Engineer: The target is gamma-glutamylcyclotransferase from Pseudomonadota, with this sequence: MIPDTIFVYGTLRRDANSDMHQLLAKYAEFVDDATYQGKLYKVDYYPGAVPSDNPNDVVVQGEVYLLHQAEVALPLLDQYEEFGPEFPDPNEFIRKKQSVLLKNGRTVTAWVYIYNHPTEGLELIESANFIQQPL

The starting design is a 70-residue minibinder: MKRLSREEIEKLSAVEFHRYGKRIHKSRMRDVFELVREGASEEVIKEAMRKNSEFYRFLYVLRGLFFKNQ

Co-folded model of the target and the binder:
Amino acid sequence: MIPDTIFVYGTLRRDANSDMHQLLAKYAEFVDDATYQGKLYKVDYYPGAVPSDNPNDVVVQGEVYLLHQAEVALPLLDQYEEFGPEFPDPNEFIRKKQSVLLKNGRTVTAWVYIYNHPTEGLELIESANFIQQPL
Amino acid sequence: MKRLSREEIEKLSAVEFHRYGKRIHKSRMRDVFELVREGASEEVIKEAMRKNSEFYRFLYVLRGLFFKNQ
């Protein structure tokens, strides 16, 4: 069985100082830092990543976790991200398998919550790294 | 999180309502986080999550929005 992995780039990251990271950490183990070929937008207090074909884009910074209890973790994360038929259509985020590049140089397939609303008018996070020091 | 009255909810723009609903939903997820922290069973956690999604749907019904997916 290929264990489920997830790439997180926003409020789920270990340095985001959020209760949701604590939930992730209960059901998952950190694998490595990673990058995703995409663009990172500021949506509100949270970011949203979309895929990008442009190799000149600054890659989205994130972390990969191994989900050792995916049957429990994924439904919780889906509810937190408001993904699923119980949430308005179109869902703001959709969970998709995407390729990510680990810091150790390996490319892996991981679950990613992809932002699924229009990005016109949203601020691009030019560093593509959500971890900021809130004041 | 400040809870708005029905009248206040009705006055929100579509964007404001989305943000309010999302913030309320995130706030209610705090109850689920507490159950996880306390070591509640998977079934108890799943029931709490189900109640949160029912509340989320209810909020949209109050605004006159309907879920079309089923």
């Amino acid at each position: 069985m290929i264990p489920d992995t997830i790439f997180v780039y926003g409020t789920l990251r270990r340095d985001a100082n959020s209760d949701m990271h604590q939930l992730l950490a209960k059901y998952a183990e950190f694998v490595d830092d990673a990058t995703y070929q995409g663009k990172l937008y500021k949506v509100d207090y949270y970011p949203g990543a979309v895929p990008s074909d442009n190799p000149n884009d600054v890659v989205v910074q994130g972390e990969v976790y191994l989900l050792h209890q995916a049957e429990v973790a994924l439904p919780l994360l889906d509810q937190y991200e408001e993904f699923g038929p119980e949430f308005p259509d179109p869902n703001e985020f959709i969970r998709k398998k995407q390729s990510v590049l680990l810091k150790n140089g390996r490319t892996v397939t991981a679950w990613v919550y992809i932002y699924n609303h229009p990005t016109e008018g949203l601020e691009l996070i030019e560093s593509a790294n959500f971890i900021q020091q809130p004041l | 999180m400040k809870r708005l009255s029905r009248e206040e909810i009705e006055k929100l723009s579509a964007v404001e309502f989305h943000r309010y609903g999302k913030r309320i939903h995130k706030s209610r997820m705090r109850d689920v986080f507490e159950l996880v922290r306390e070591g509640a069973s998977e079934e108890v956690i799943k029931e709490a999550m189900r109640k949160n999604s029912e509340f989320y749907r209810f909020l949209y019904v109050l605004r006159g929005l309907f879920f079309k997916n089923q």

What is the site like?

Analyst: It combines target helices, carrying Asp19, Leu23, Leu76, Gln79 and Tyr80, with loops rich in acidic and aromatic residues. All structures and outcomes here are computed, not measured.

Engineer: How does R37M+E42Q, in binder helices 2 and 3, fare?

Analyst: It scores above the start and becomes the reference. The start has no reliable placement on the target, whereas this mutant docks, with Met37 grazing target Lys26 and Gln42 grazing target Val72. Such slight contacts hardly explain the gain, and neither mutation can be credited alone.

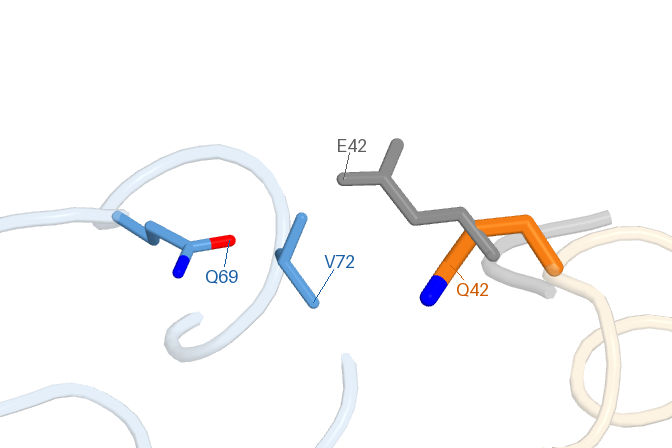
E42Q is shown with the old side chain gray, the new one orange, and target Gln69 and Val72 blue. The close-ups each come from a single predicted structure, whose polar contacts are dashed; the text goes by what most predictions agree on, which may be fewer bonds.

Engineer: What about R19F in helix 2?

Analyst: That scores below the reference. Binder Arg19 forms a salt bridge with target Asp44, and with phenylalanine the docking becomes uncertain, plausibly because the charge pairing is gone.

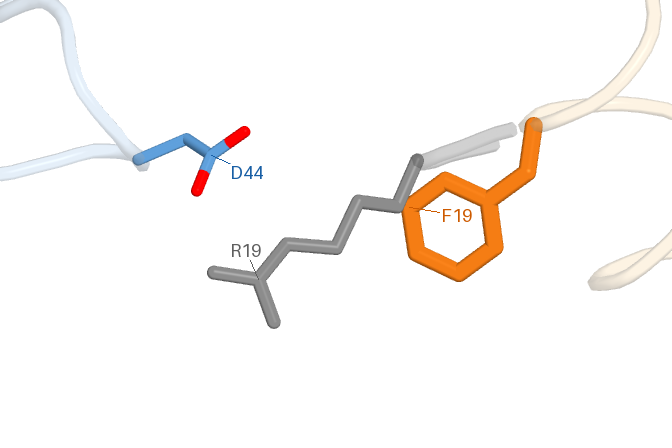
R19F is shown beside target Asp44.

Engineer: And M29L, in the same helix?

Analyst: The mutant scores below the reference. Binder Met29 rests against target Met20, Gln79 and Tyr80, while leucine leaves no dependable pose. Leucine is also hydrophobic, so methionine's reach and flexibility may matter.

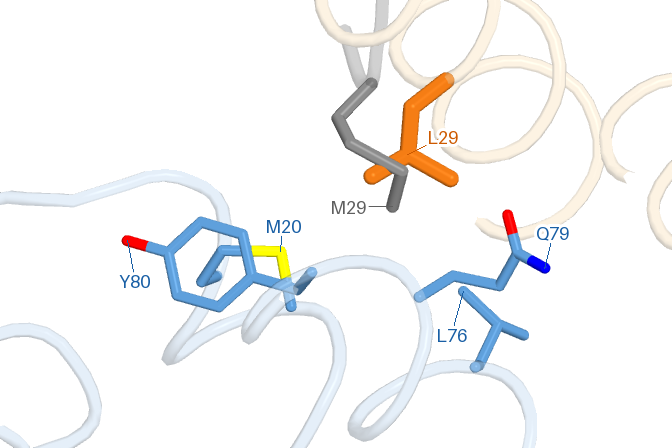
M29L appears with target Met20, Leu76, Gln79 and Tyr80.

Engineer: What does F33Y do, one turn along?

Analyst: It scores level with the reference and is not kept. Either ring lies against target Asp19, Gln22 and Leu23. Binder Met37 gains contact with target Gln22 and Lys26, without evident benefit.

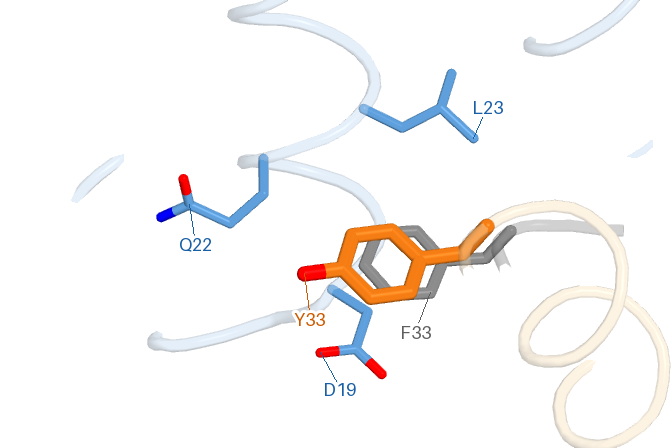
F33Y is drawn with target Asp19, Gln22 and Leu23.

Engineer: How about Y60F in helix 3?

Analyst: It scores about the same, so Tyr60 stays. Both rings sit against target Pro88, suggesting that the hydroxyl contributes little.

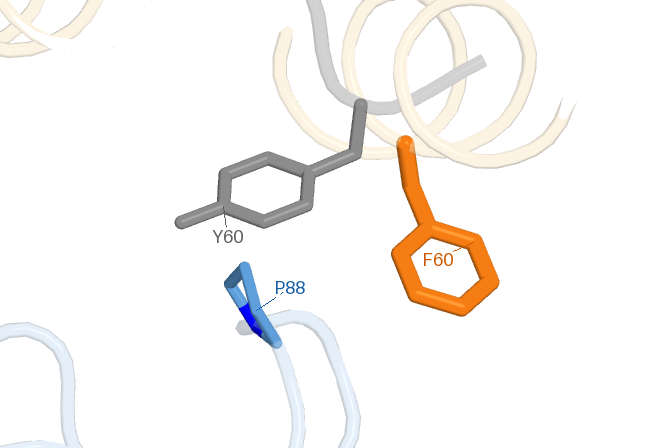
Y60F is shown beside target Pro88.

Engineer: And V36L in helix 2?

Analyst: This one scores below the reference. Binder Val36 nestles among target Leu23, Lys26, Tyr27 and Leu76. With leucine the placement is unreliable, perhaps because the longer side chain crowds that space.

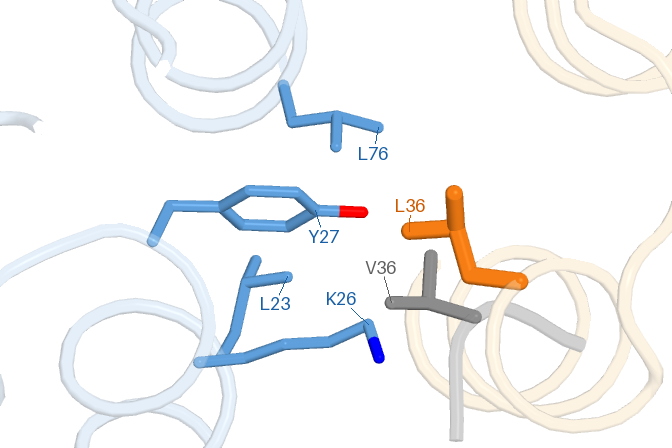
V36L appears among target Leu23, Lys26, Tyr27 and Leu76.

Engineer: What happens with M29D?

Analyst: It scores far below the reference. Methionine's contacts with target Met20, Gln79 and Tyr80 give way to an uncertain pose. A short, charged side chain is probably costly to bury against this partly nonpolar surface.

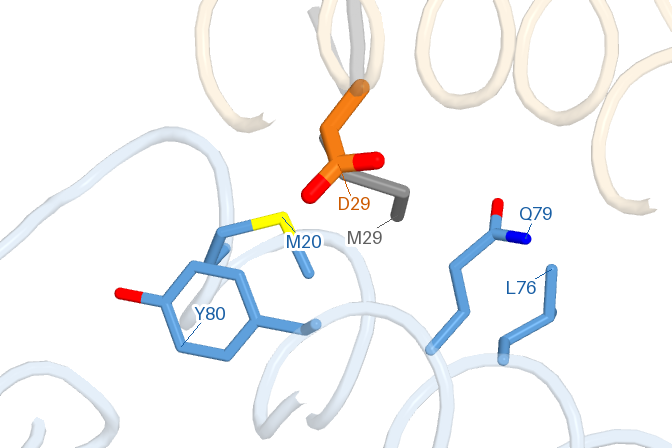
M29D is drawn with target Met20, Leu76, Gln79 and Tyr80.

Engineer: And M29V?

Analyst: Valine scores below the reference, and the binder has no clear placement. Though nonpolar, it is short and branched, and may fail to span target Met20, Gln79 and Tyr80 as methionine does.

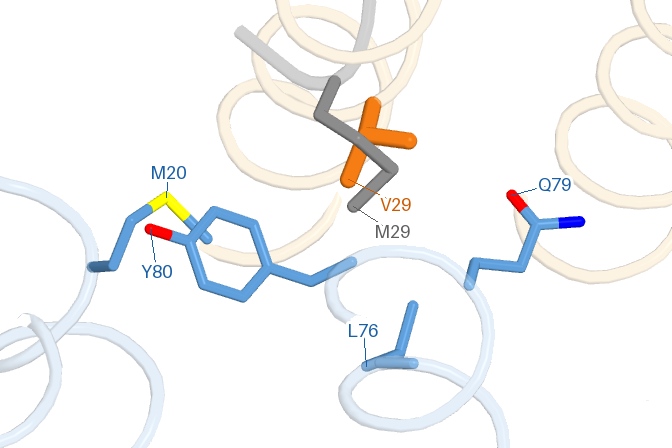
M29V is shown with target Met20, Leu76, Gln79 and Tyr80.

Engineer: How does Y60W compare?

Analyst: It scores on a par with the reference, which stays. Tryptophan keeps tyrosine's contact with target Pro88, and binder Lys26 gains a hydrogen bond to target Tyr80. The position seems tolerant of different aromatic rings.

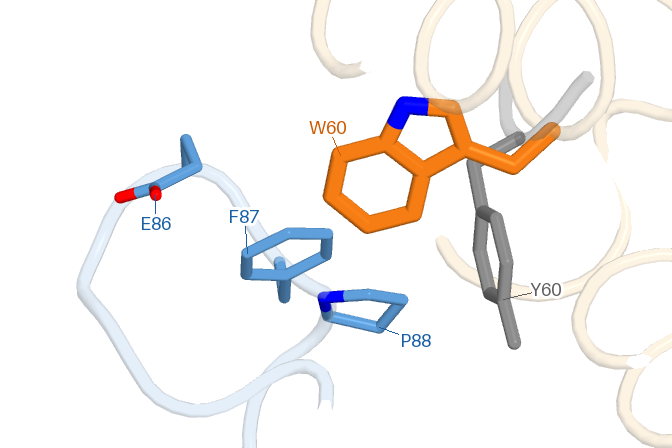
Y60W appears with target Glu86, Phe87 and Pro88.

Engineer: What about K26P in binder helix 2?

Analyst: That mutant scores far below the reference. Binder Lys26 leans on target Tyr45, and with proline no convincing pose remains. Proline lacks the backbone hydrogen that helical bonding needs, so it may distort this helix.

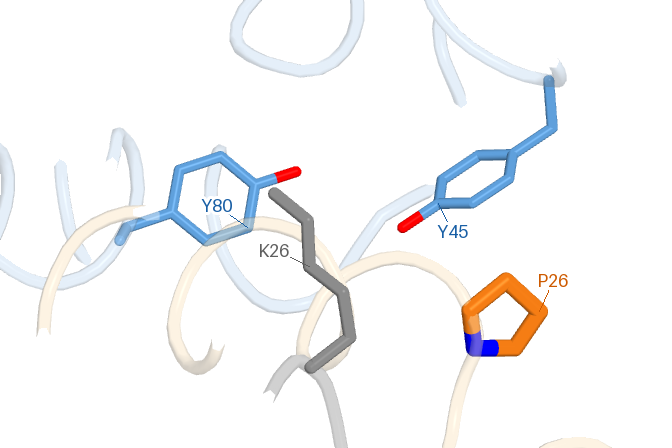
K26P is laid onto the earlier design's pose, with target Tyr45 and Tyr80.

Engineer: And Y56F in helix 3?

Analyst: It scores far above the reference and replaces it. Binder Tyr56 hydrogen-bonds to target Glu82 and contacts Glu82, Phe87 and Pro88, whereas Phe56 lies against Glu86 and Phe87.

Elsewhere, binder His25 trades contact with target Gln79 for Tyr80 and a hydrogen bond to Glu82, and binder Ser53 gains a hydrogen bond to target Glu86. Binder Lys22 loses its packing against target Tyr46 and Glu82. Removing the hydroxyl may let the ring settle better and free Glu82 for His25.

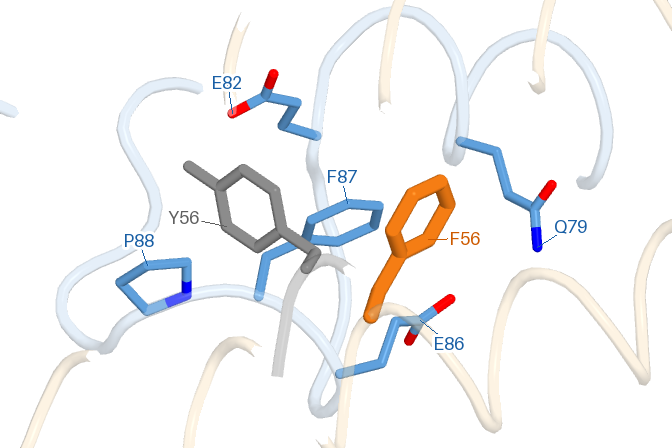
Y56F is drawn with target Gln79, Glu82, Glu86, Phe87 and Pro88.

Engineer: What does N52V+S53A do, also in helix 3?

Analyst: The pair scores far below the new reference. Binder Asn52 and Ser53 both hydrogen-bond to target Gln79, and Ser53 also to Glu86. Val52 only brushes Gln79, Ala53 merely rests against Glu86, and binder Phe56, Tyr60 and Arg63 lose contacts with that target loop. Lost hydrogen bonds are a likely cause, though the two mutations' effects cannot be separated.

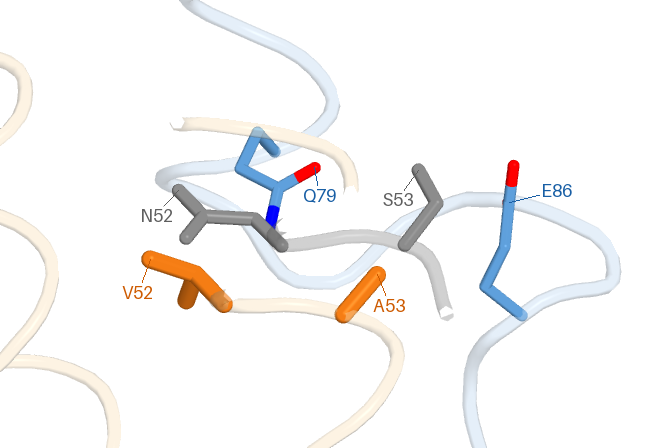
N52V+S53A is shown with target Gln79 and Glu86.

Engineer: How about F33K in helix 2?

Analyst: Lysine scores above the reference and is carried forward. Where phenylalanine simply lies against target Asp19, Gln22 and Leu23, Lys33 forms a salt bridge with Asp19, hydrogen-bonds to Gln22 and contacts Met20 and Leu23. Its hydrocarbon stem and charged tip seem to suit this mixed patch better than either ring. Binder Lys22 and His25 also gain hydrogen bonds, to target Tyr46 and the Tyr80 backbone respectively.

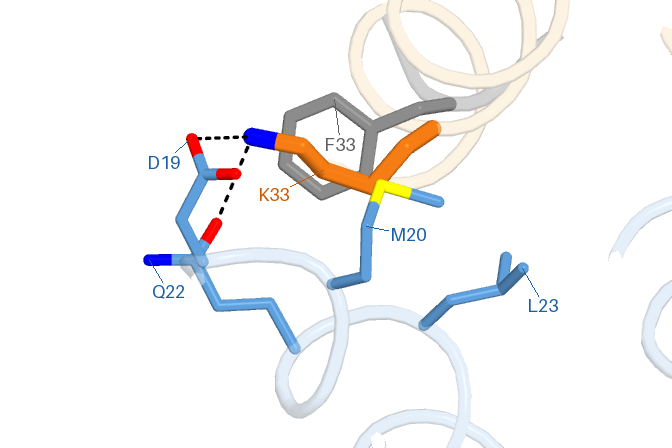
F33K appears with target Asp19, Met20, Gln22 and Leu23.

Engineer: And K26P+M29T?

Analyst: Together they score far below the reference. There, binder Lys26 grazes target Tyr45 and binder Met29 rests against target Gln79 and Tyr80, but the mutant cannot be placed reliably. Proline alone has a similar effect on an earlier reference, so threonine's share is unknown.

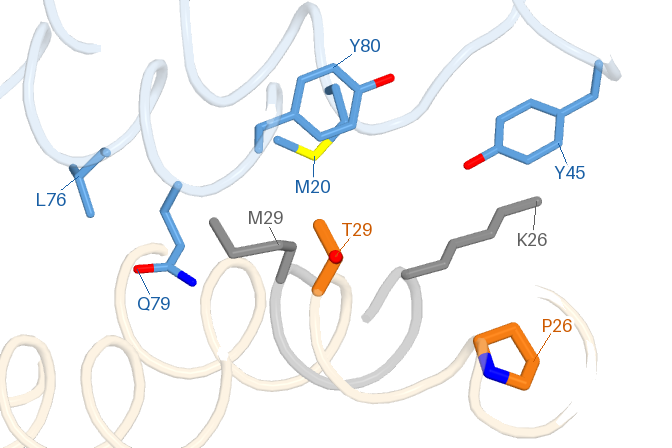
K26P+M29T is drawn with target Met20, Tyr45, Leu76, Gln79 and Tyr80.

Engineer: What about N52A?

Analyst: It scores far below the reference. Asparagine's hydrogen bond to target Gln79 dwindles to a faint contact, and binder Lys22 and His25 lose their hydrogen bonds to target Tyr46 and Tyr80. This suggests that Asn52 helps align the wider interface.

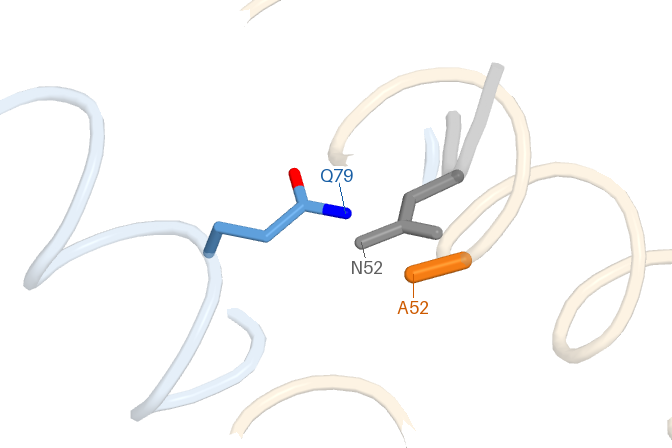
N52A is shown beside target Gln79.

Engineer: How does K68N, in the binder's tail, fare?

Analyst: It scores much the same, and Lys68 stays. Lysine touches target Asp89, while asparagine finds no lasting partner. Binder Phe66 gains contact with target Pro85, and binder Arg30 loses its salt bridge with target Asp19. The Lys68 contact appears dispensable.

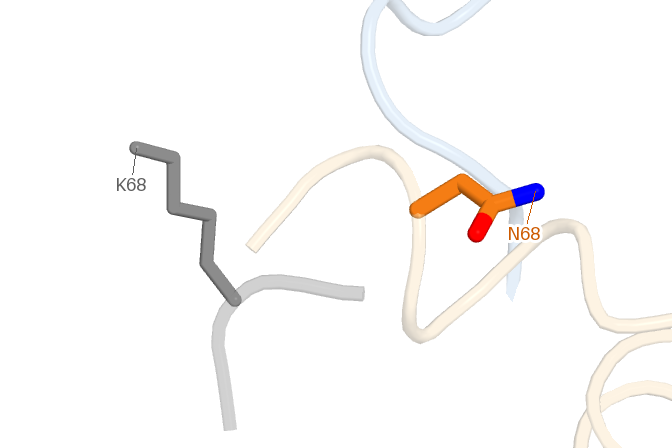
K68N is shown with the old binder laid onto the new pose and no target residue close enough to draw.

Engineer: And M49I in helix 3?

Analyst: Isoleucine scores far below the reference. Binder Met49 lies across target Pro75, Leu76 and Gln79, and its backbone hydrogen-bonds to Gln79. Ile49 loses that bond and the Pro75 contact, while binder Lys22 and His25 lose hydrogen bonds to target Tyr46 and Glu82. The shorter, branched side chain probably shifts how the binder sits.

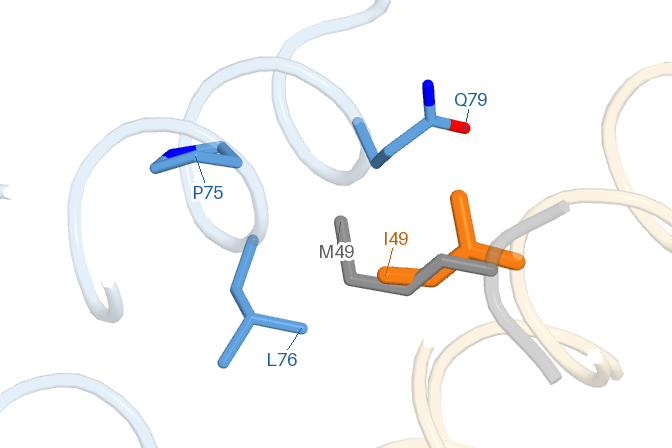
M49I appears with target Pro75, Leu76 and Gln79.

Engineer: Which design is best overall?

Analyst: The one carrying F33K+R37M+E42Q+Y56F, which scores far above the start and has a confidently predicted interface: MKRLSREEIEKLSAVEFHRYGKRIHKSRMRDVKELVMEGASQEVIKEAMRKNSEFFRFLYVLRGLFFKNQ

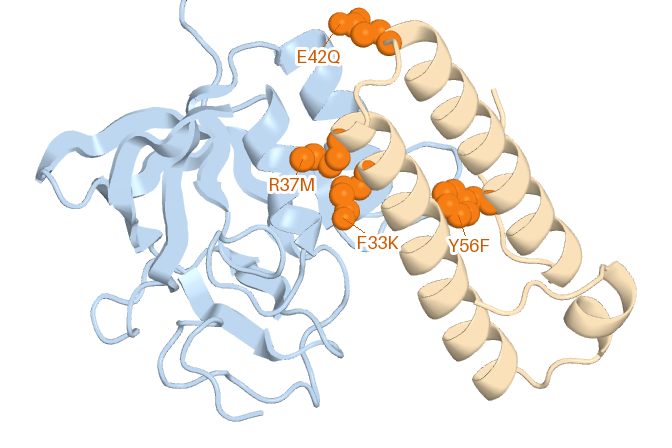
The whole final complex shows the target pale blue, the binder pale orange, and side chains that differ from the start as orange spheres.

Engineer: What does this target want from a binder?

Analyst: The predictions favor closely fitted nonpolar side chains against the target helices: methionine at binder positions 29 and 49, around target Gln79, and a compact valine at 36. Against the target loop from Glu86 to Pro88, they favor phenylalanine over tyrosine at binder position 56, while 60 accepts any of the three aromatics tried.

They also favor specific polar partners: binder Asn52 for target Gln79, binder Lys33 for target Asp19 and Gln22, and, in an early reference, binder Arg19 for target Asp44. Binder Lys22, His25 and Ser53 engage the target's acidic loop too, though none is tested alone.

The changes to avoid are proline at binder position 26, aspartate at 29, branched replacements for either methionine, leucine at 36, phenylalanine at 19, and loss of the hydrogen-bonding side chain at 52.